Q: The target is a tautomerase, and the starting design is a 94-residue minibinder.

Target: MPYINLQITKGATREQKAEIVKEFTDTLVRVLGKNPANTHIVIQEIERENWGHAGALADKPREPGKA

Starting design: SNNKYNPLEIILQDNDPDEAVPEKDKGKAKNATIALAVPDSELTPKGIDRIAAEQRRALEARGDILPKDIDFMIGLLRALLRFMLEKKLAKANQ

Computed backbone of the complex, before any changes:
Amino acid sequence: MPYINLQITKGATREQKAEIVKEFTDTLVRVLGKNPANTHIVIQEIERENWGHAGALADKPREPGKA
Amino acid sequence: SNNKYNPLEIILQDNDPDEAVPEKDKGKAKNATIALAVPDSELTPKGIDRIAAEQRRALEARGDILPKDIDFMIGLLRALLRFMLEKKLAKANQ
């Protein structure tokens, strides 16, 4: 039973999320032969201030010259 | 601007007890993860190709991920990046 967790920053519309779910489900069918009825796709939208990368939160532009 | 980046994570759990596993693939992991921070400047058709190729090599280098799961994960990554590119282009038309 395939389970997909997708984490992205907040900003997608309901319609855009529906398109993602359809395309991911269709890809599972085409590539892996999975039954759509057994497929679970969870979309977690994360505020940029709750996402850290390289020691900084994603809600600020990176400073020039820092590694 | 060039300072903006777009984080994403895709986690696949491919646990299908009814699926036959070739002998060479027995013992391989059924989970795959892609975690990226994509600079806005890389959200182009050519940038998507580069990112996908890099991530495929990274998944293959683990040696414990099923080939079909690698193909699937790269397909999902491309779909998500195309979606992000379309959103970027739609914003530019406003």
């Amino acid at each position: 039973m395939p389970y997909i967790n997708l984490q992205i920053t907040k900003g997608a519309t309901r319609e855009q999320k529906a398109e993602i779910v359809k395309e991911f489900t269709d890809t599972l069918v085409r590539v892996l032969g999975k039954n759509p009825a057994n497929t679970h796709i969870v979309i977690q939208e994360i505020e940029r201030e709750n996402w850290g990368h390289a020691g900084a939160l994603a809600d600020k532009p990176r400073e020039p010259g820092k590694a | 601007s060039n300072n903006k980046y777009n984080p994403l994570e895709i986690i696949l759990q491919d646990n299908d007890p009814d699926e036959a596993v070739p002998e060479k693939d027995k013992g391989k992991a059924k989970n795959a993860t892609i975690a990226l921070a994509v600079p806005d400047s890389e959200l182009t058709p050519k940038g998507i190709d580069r990112i996908a190729a890099e991530q495929r090599r990274a998944l293959e280098a683990r040696g414990d991920i099923l080939p079909k799961d690698i193909d699937f994960m790269i397909g999902l990554l491309r779909a998500l990046l195309r979606f992000m590119l379309e959103k970027k282009l739609a914003k530019a038309n406003q």

How does the binder sit?

A: Its first strand pairs backbone to backbone with target Y3, N5 and Q7. Its second helix lays F72, L76, L80 and F83 across a largely hydrophobic target surface including I4, I8, I20, F24 and L32. All structures and binding effects here are computed, with no experimental test.

Q: Binder Y5 contacts target R48, H53 and A58, while K68 rests on target L32. What does Y5F+K68A do to engagement?

A: Probably nothing, so the starting design remains the parent, meaning the best so far. F5 loses the hydrogen bond to target A58 but still packs there, and A68 only grazes the target.

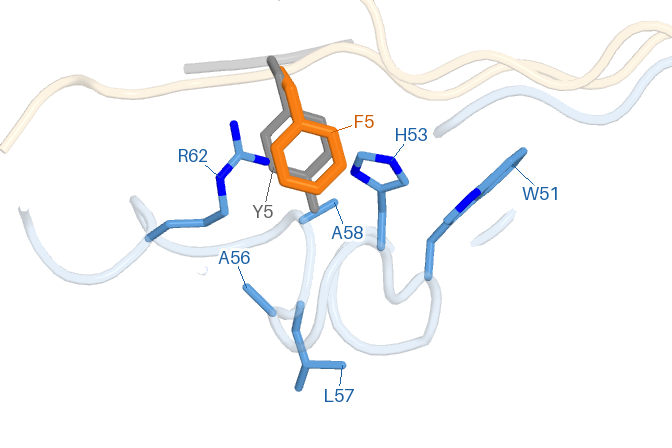
Y5F near target H53, L57 and A58, with the old side chain gray, the new orange and target residues blue. Dashes in these pictures mark polar contacts in a single prediction; only those that persist from model to model count as bonds in the text.

Q: Binder L76 lies against target I4, F24 and T27. Would L76M strengthen the grip?

A: No, predicted binding stays roughly level. Methionine keeps target F24 and T27, apparently an adequate hydrophobic substitute.

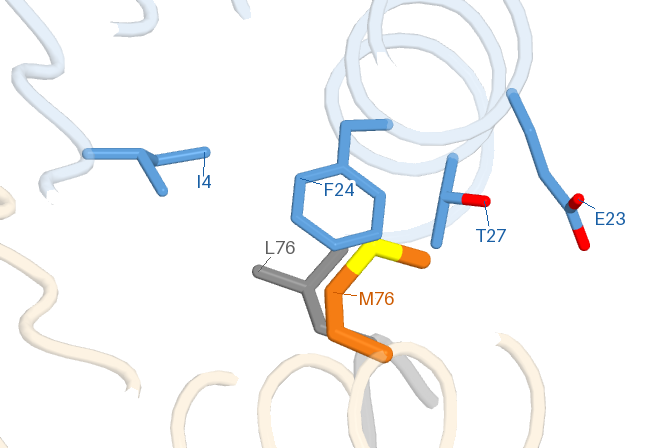
L76M beside target I4, F24 and T27.

Q: Binder P7 sits on target T9 and W51, and K87 brushes target G11, A12 and Q16. Is P7E+K87E predicted to strengthen or weaken binding?

A: To weaken it. This candidate has no reliable pose, so contacts cannot explain the loss.

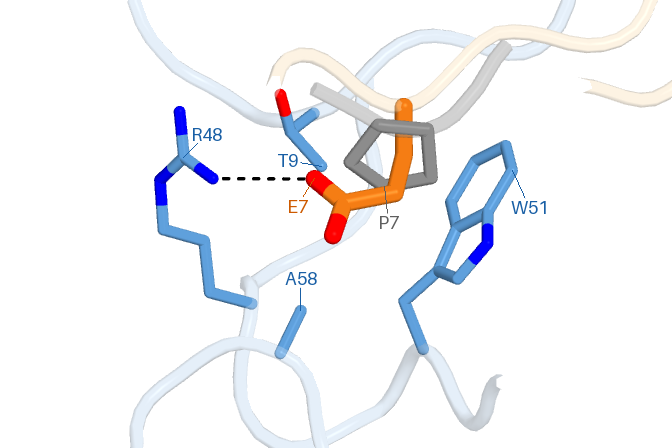
P7E near target T9 and W51.

Q: Binder I10 skims target I4, N5 and L6. How would I10L affect engagement?

A: Probably no change. Leucine reaches target F24, without evident benefit.

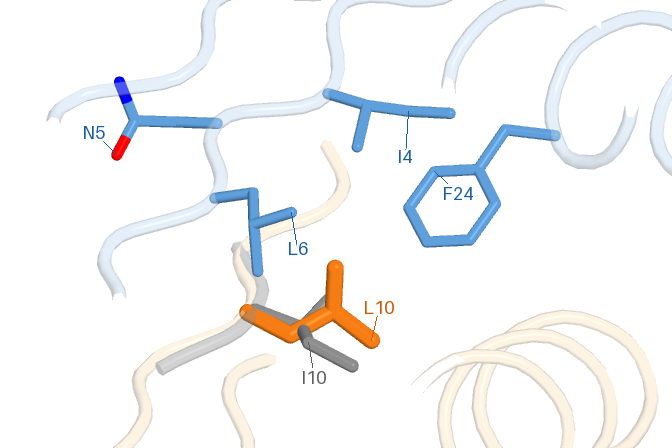
I10L among target I4, L6 and F24.

Q: Would P7W alone, replacing the proline against target T9 and W51, tighten the grip?

A: No, the predicted grip weakens, and the pose is uncertain. Tryptophan may fit poorly where compact proline sits.

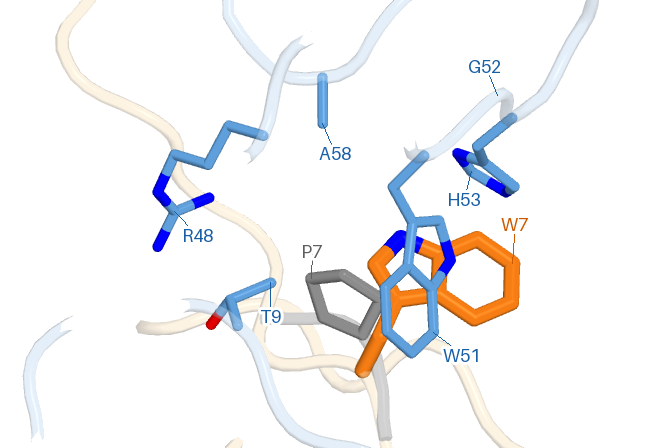
P7W near target T9, W51 and H53.

Q: Binder F83 leans on target I20. Should F83I strengthen or weaken binding?

A: It is predicted to strengthen it greatly, and this candidate becomes the parent. I83 contacts target E19 and I20, while binder L80 gains target I20 and binder F72 gains target V31. The smaller, branched side chain may let the whole helix settle better.

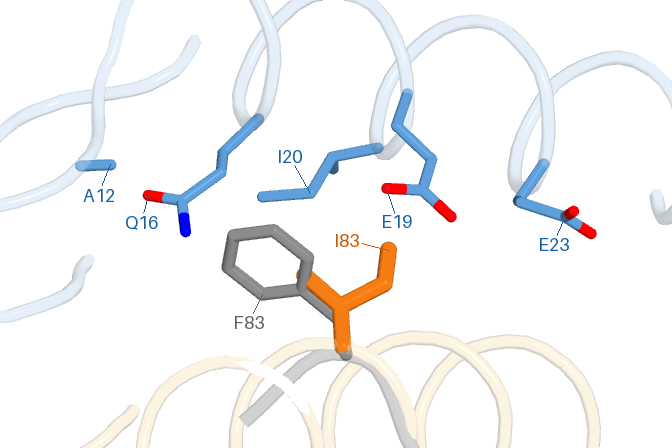
F83I beside target E19, I20 and E23.

Q: Binder S1 grazes target R62, and F72 nestles among target I4, T27, L28, V31 and L32. What follows from S1A+F72Y?

A: Probably weaker engagement. A1 makes no lasting contact. Y72 hydrogen-bonds to the backbone of target F24 but loses V31. A hydroxyl may be costly in this greasy patch, though the edits are not separated.

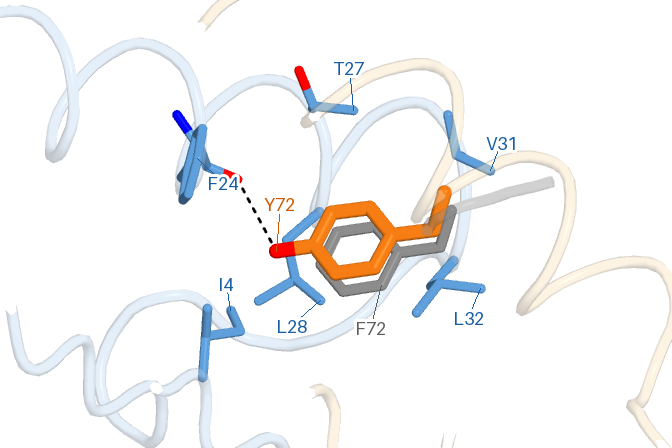
F72Y among target F24, L28 and V31.

Q: Binder I11 pairs with the backbone of target N5, and D69 hardly reaches target L32. Would I11T+D69I improve the grip?

A: Yes, predicted binding strengthens, and both edits join the parent. T11 keeps the pairing, and I69 packs against target L32. Replacing a charge with a hydrophobe beside leucine plausibly helps, but either edit could be responsible.

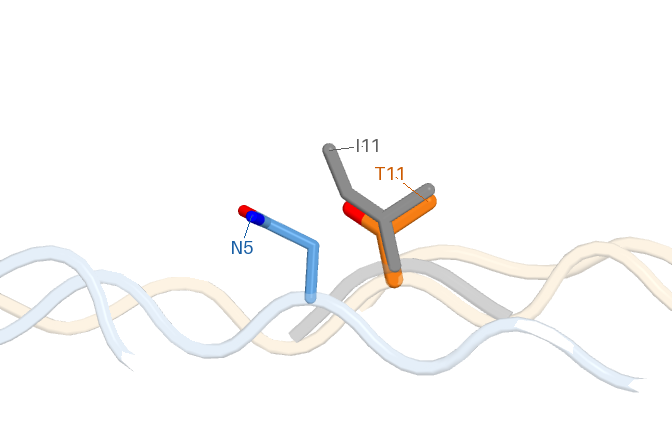
I11T opposite target N5.

Q: Binder Y5 now rests on target H53 and R62, its backbone bonded to target R48. Is Y5L expected to strengthen or weaken binding?

A: Neither; predicted binding holds steady. Leucine keeps those contacts, suggesting the ring is dispensable.

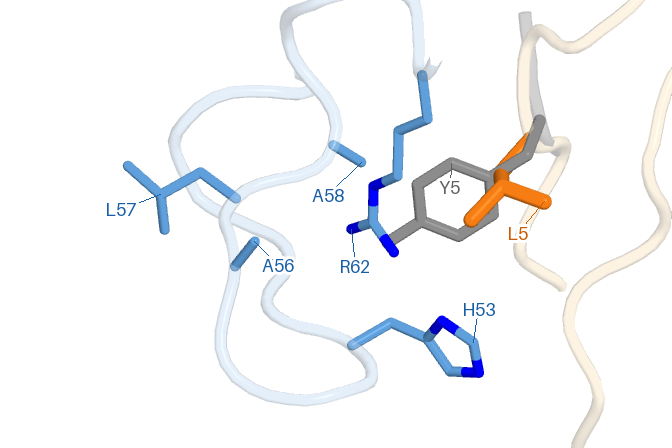
Y5L beside target H53 and R62.

Q: Binder D14 and D16 form salt bridges with target K34, and D16 also contacts target M1. What would D14Y+D16L do?

A: Probably weaken engagement. Y14 meets target I4 and L32, L16 makes little contact, and the pose shifts, rearranging the strand's hydrogen bonds. Losing both acids beside the lysine may outweigh the new packing.

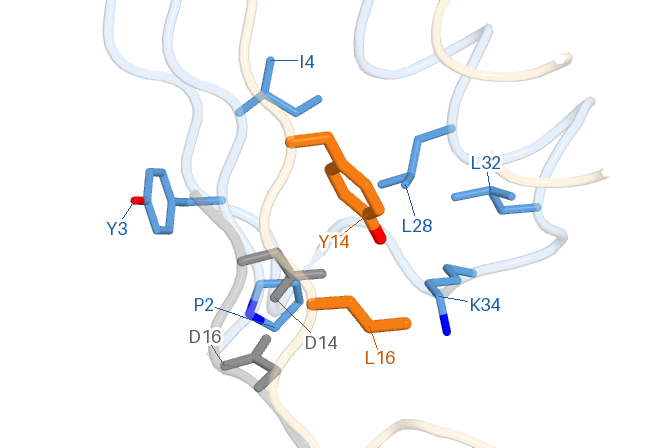
D14Y+D16L near target I4, L32 and K34, with the old binder overlaid on the new pose.

Q: Binder E9 pairs with the backbone of target Q7, and L76 covers target I4, F24 and T27. Would E9S+L76H strengthen the grip?

A: No, the predicted grip is far weaker. S9 adds contacts with target Q7 and W51, but H76 loses target I4, and binder F72 loses target V31 and L32. Polar histidine may unsettle the helix, although its effect is not isolated.

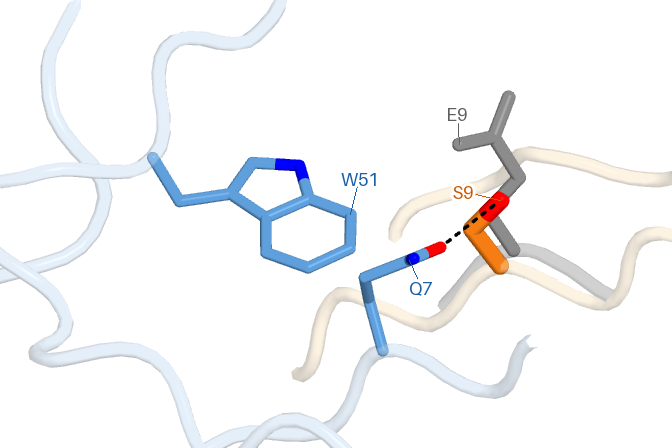
E9S beside target Q7 and W51.

Q: Does Y5Q, replacing the tyrosine on target H53 and R62, strengthen or weaken predicted binding?

A: Neither. Only the backbone bond to target R48 remains, so that side-chain packing seems to matter little.

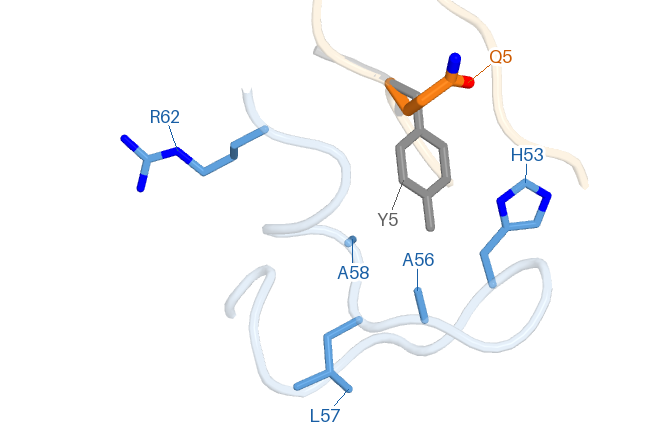
Y5Q near target H53 and R62.

Q: Binder P7 touches target T9, W51 and A58, and E9 pairs with target Q7. How does P7Y+E9V affect engagement?

A: It probably stays the same. Y7 adds packing and a hydrogen bond with target H53, and V9 lies against target Q7 and W51. The contacts do not explain why nothing improves.

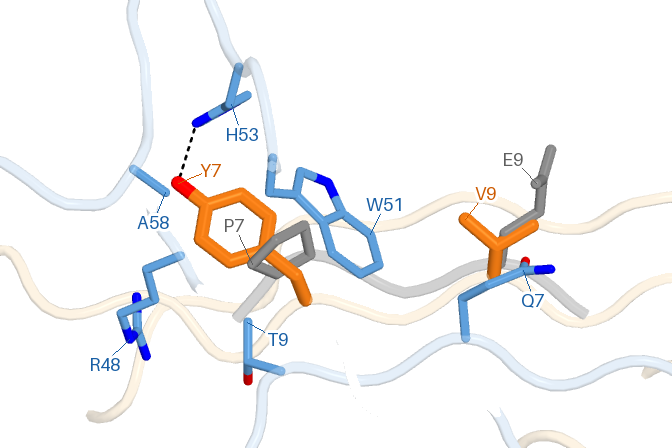
P7Y+E9V beside target Q7, W51 and H53.

Q: Binder D14 bridges to target K34, while E86 sits near the like charge of target E19. Would D14A+E86K tighten the grip?

A: No, modelled binding stays about where it was. A14 gives up its salt bridge and K86 forms one with target E19. The effects may cancel, or both may be small.

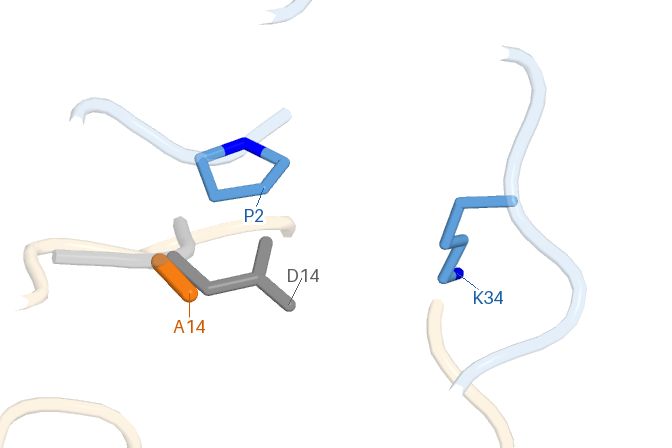
D14A near target P2 and K34.

Q: Binder F72 contacts target I4, T27, L28, V31 and L32. Should F72W strengthen or weaken binding?

A: It is predicted to weaken it greatly. W72 reaches target P2 but loses V31. The larger ring probably crowds this patch.

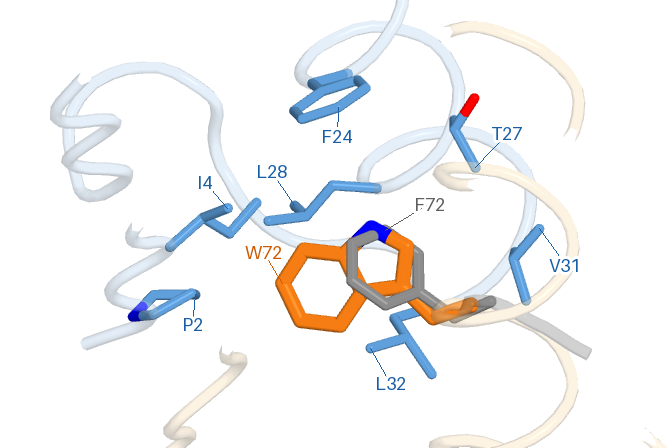
F72W among target P2, I4, L28 and V31.

Q: Binder Y5 touches target R48, H53 and R62, and E9 pairs with target Q7. What does Y5K+E9P mean for engagement?

A: Probably much weaker engagement. K5 holds no lasting contact, not even the backbone bond to target R48. P9 keeps a backbone bond with target Q7 and lies against Q7 and W51. Proline is rigid and lacks a backbone NH, so it may strain this paired stretch of strand, though the lysine could also contribute.

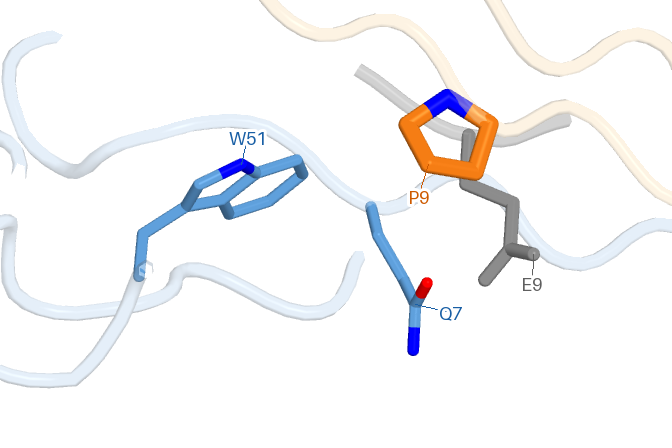
E9P beside target Q7 and W51.

Q: E9I+F72A replaces the binder glutamate paired with target Q7 and the phenylalanine among target I4, T27, L28, V31 and L32. Would it tighten the grip?

A: Yes, predicted binding strengthens, and this candidate becomes the parent. I9 keeps the pairing and packs against target Q7 and W51. A72 retains only target V31 and L32, while binder L12 now reaches target L28. Isoleucine suits a strand, and alanine may make room for closer seating, but neither can take sole credit.

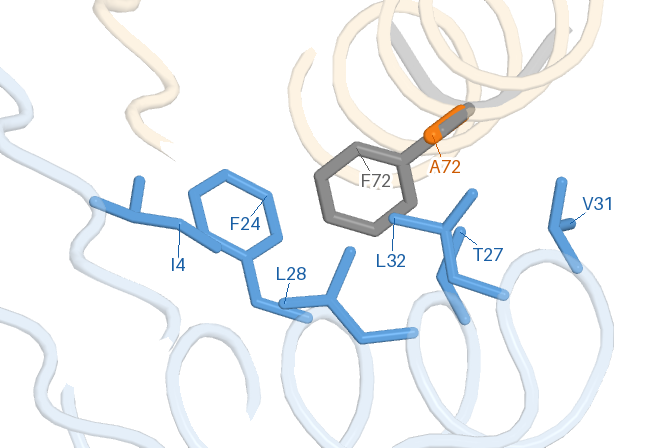
F72A near target L28, V31 and L32.

Q: Binder G75 lightly touches target T27. Is G75Q predicted to strengthen or weaken binding?

A: Neither; predicted binding is much the same. Q75 hydrogen-bonds to target R30 and contacts V31, perhaps gaining little over its interactions with water.

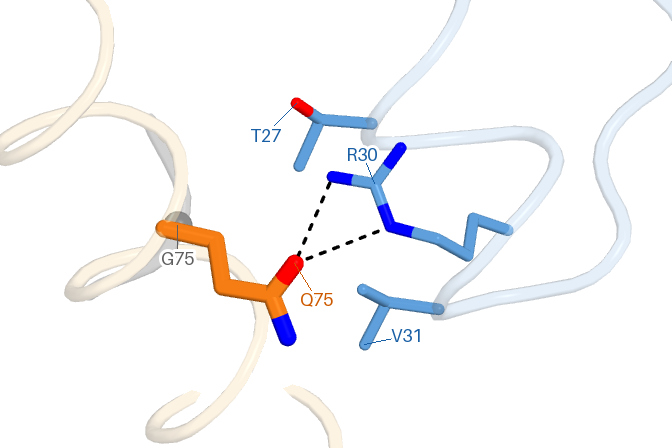
G75Q beside target T27, R30 and V31.

Q: Binder I69 rests on target L32, and I83 on target E19, I20 and E23. How would I69L+I83N affect engagement?

A: Probably no change, so the parent stands. L69 only brushes target L32, while N83 keeps target I20 and hydrogen-bonds to target E19, possibly offsetting lost packing.

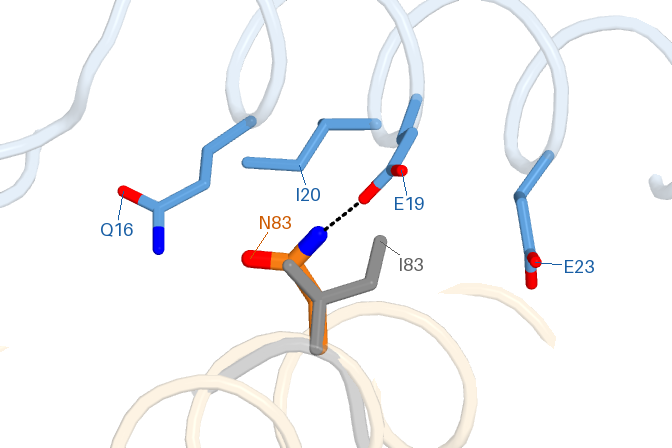
I83N beside target E19 and I20.

Q: Which design comes out best?

A: The one carrying E9I+I11T+D69I+F72A+F83I. It is predicted to bind far better than the start, with a confidently modelled interface.

Final design: SNNKYNPLIITLQDNDPDEAVPEKDKGKAKNATIALAVPDSELTPKGIDRIAAEQRRALEARGDILPKIIDAMIGLLRALLRIMLEKKLAKANQ

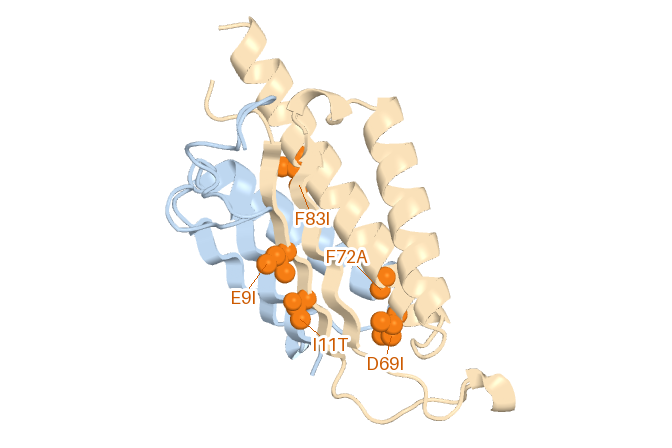
The final complex, with the target pale blue, the binder pale orange and changed side chains as orange spheres.

Q: What does this target want from a binder?

A: The predictions favor a strand paired through binder positions 9, 11 and 13 with target Q7, N5 and Y3, followed by an acid near target K34. Beside it, they favor a helix presenting modest hydrophobic side chains: I69, A72, L76, L80 and I83. Isoleucine in place of phenylalanine at 83 is the clearest single gain, whereas I9 with A72, and T11 with I69, are supported only as pairs. Binder position 5 accepts several side chains, and 76 accepts methionine.

The predictions disfavor tryptophan at binder positions 7 and 72, and replacing both D14 and D16 with hydrophobes. Paired edits also cast doubt on tyrosine at 72, histidine at 76, glutamate at 7, lysine at 5 and proline at 9. Extra contacts alone often leave predicted binding unchanged, so a fit that lets strand and helix sit together seems to matter more.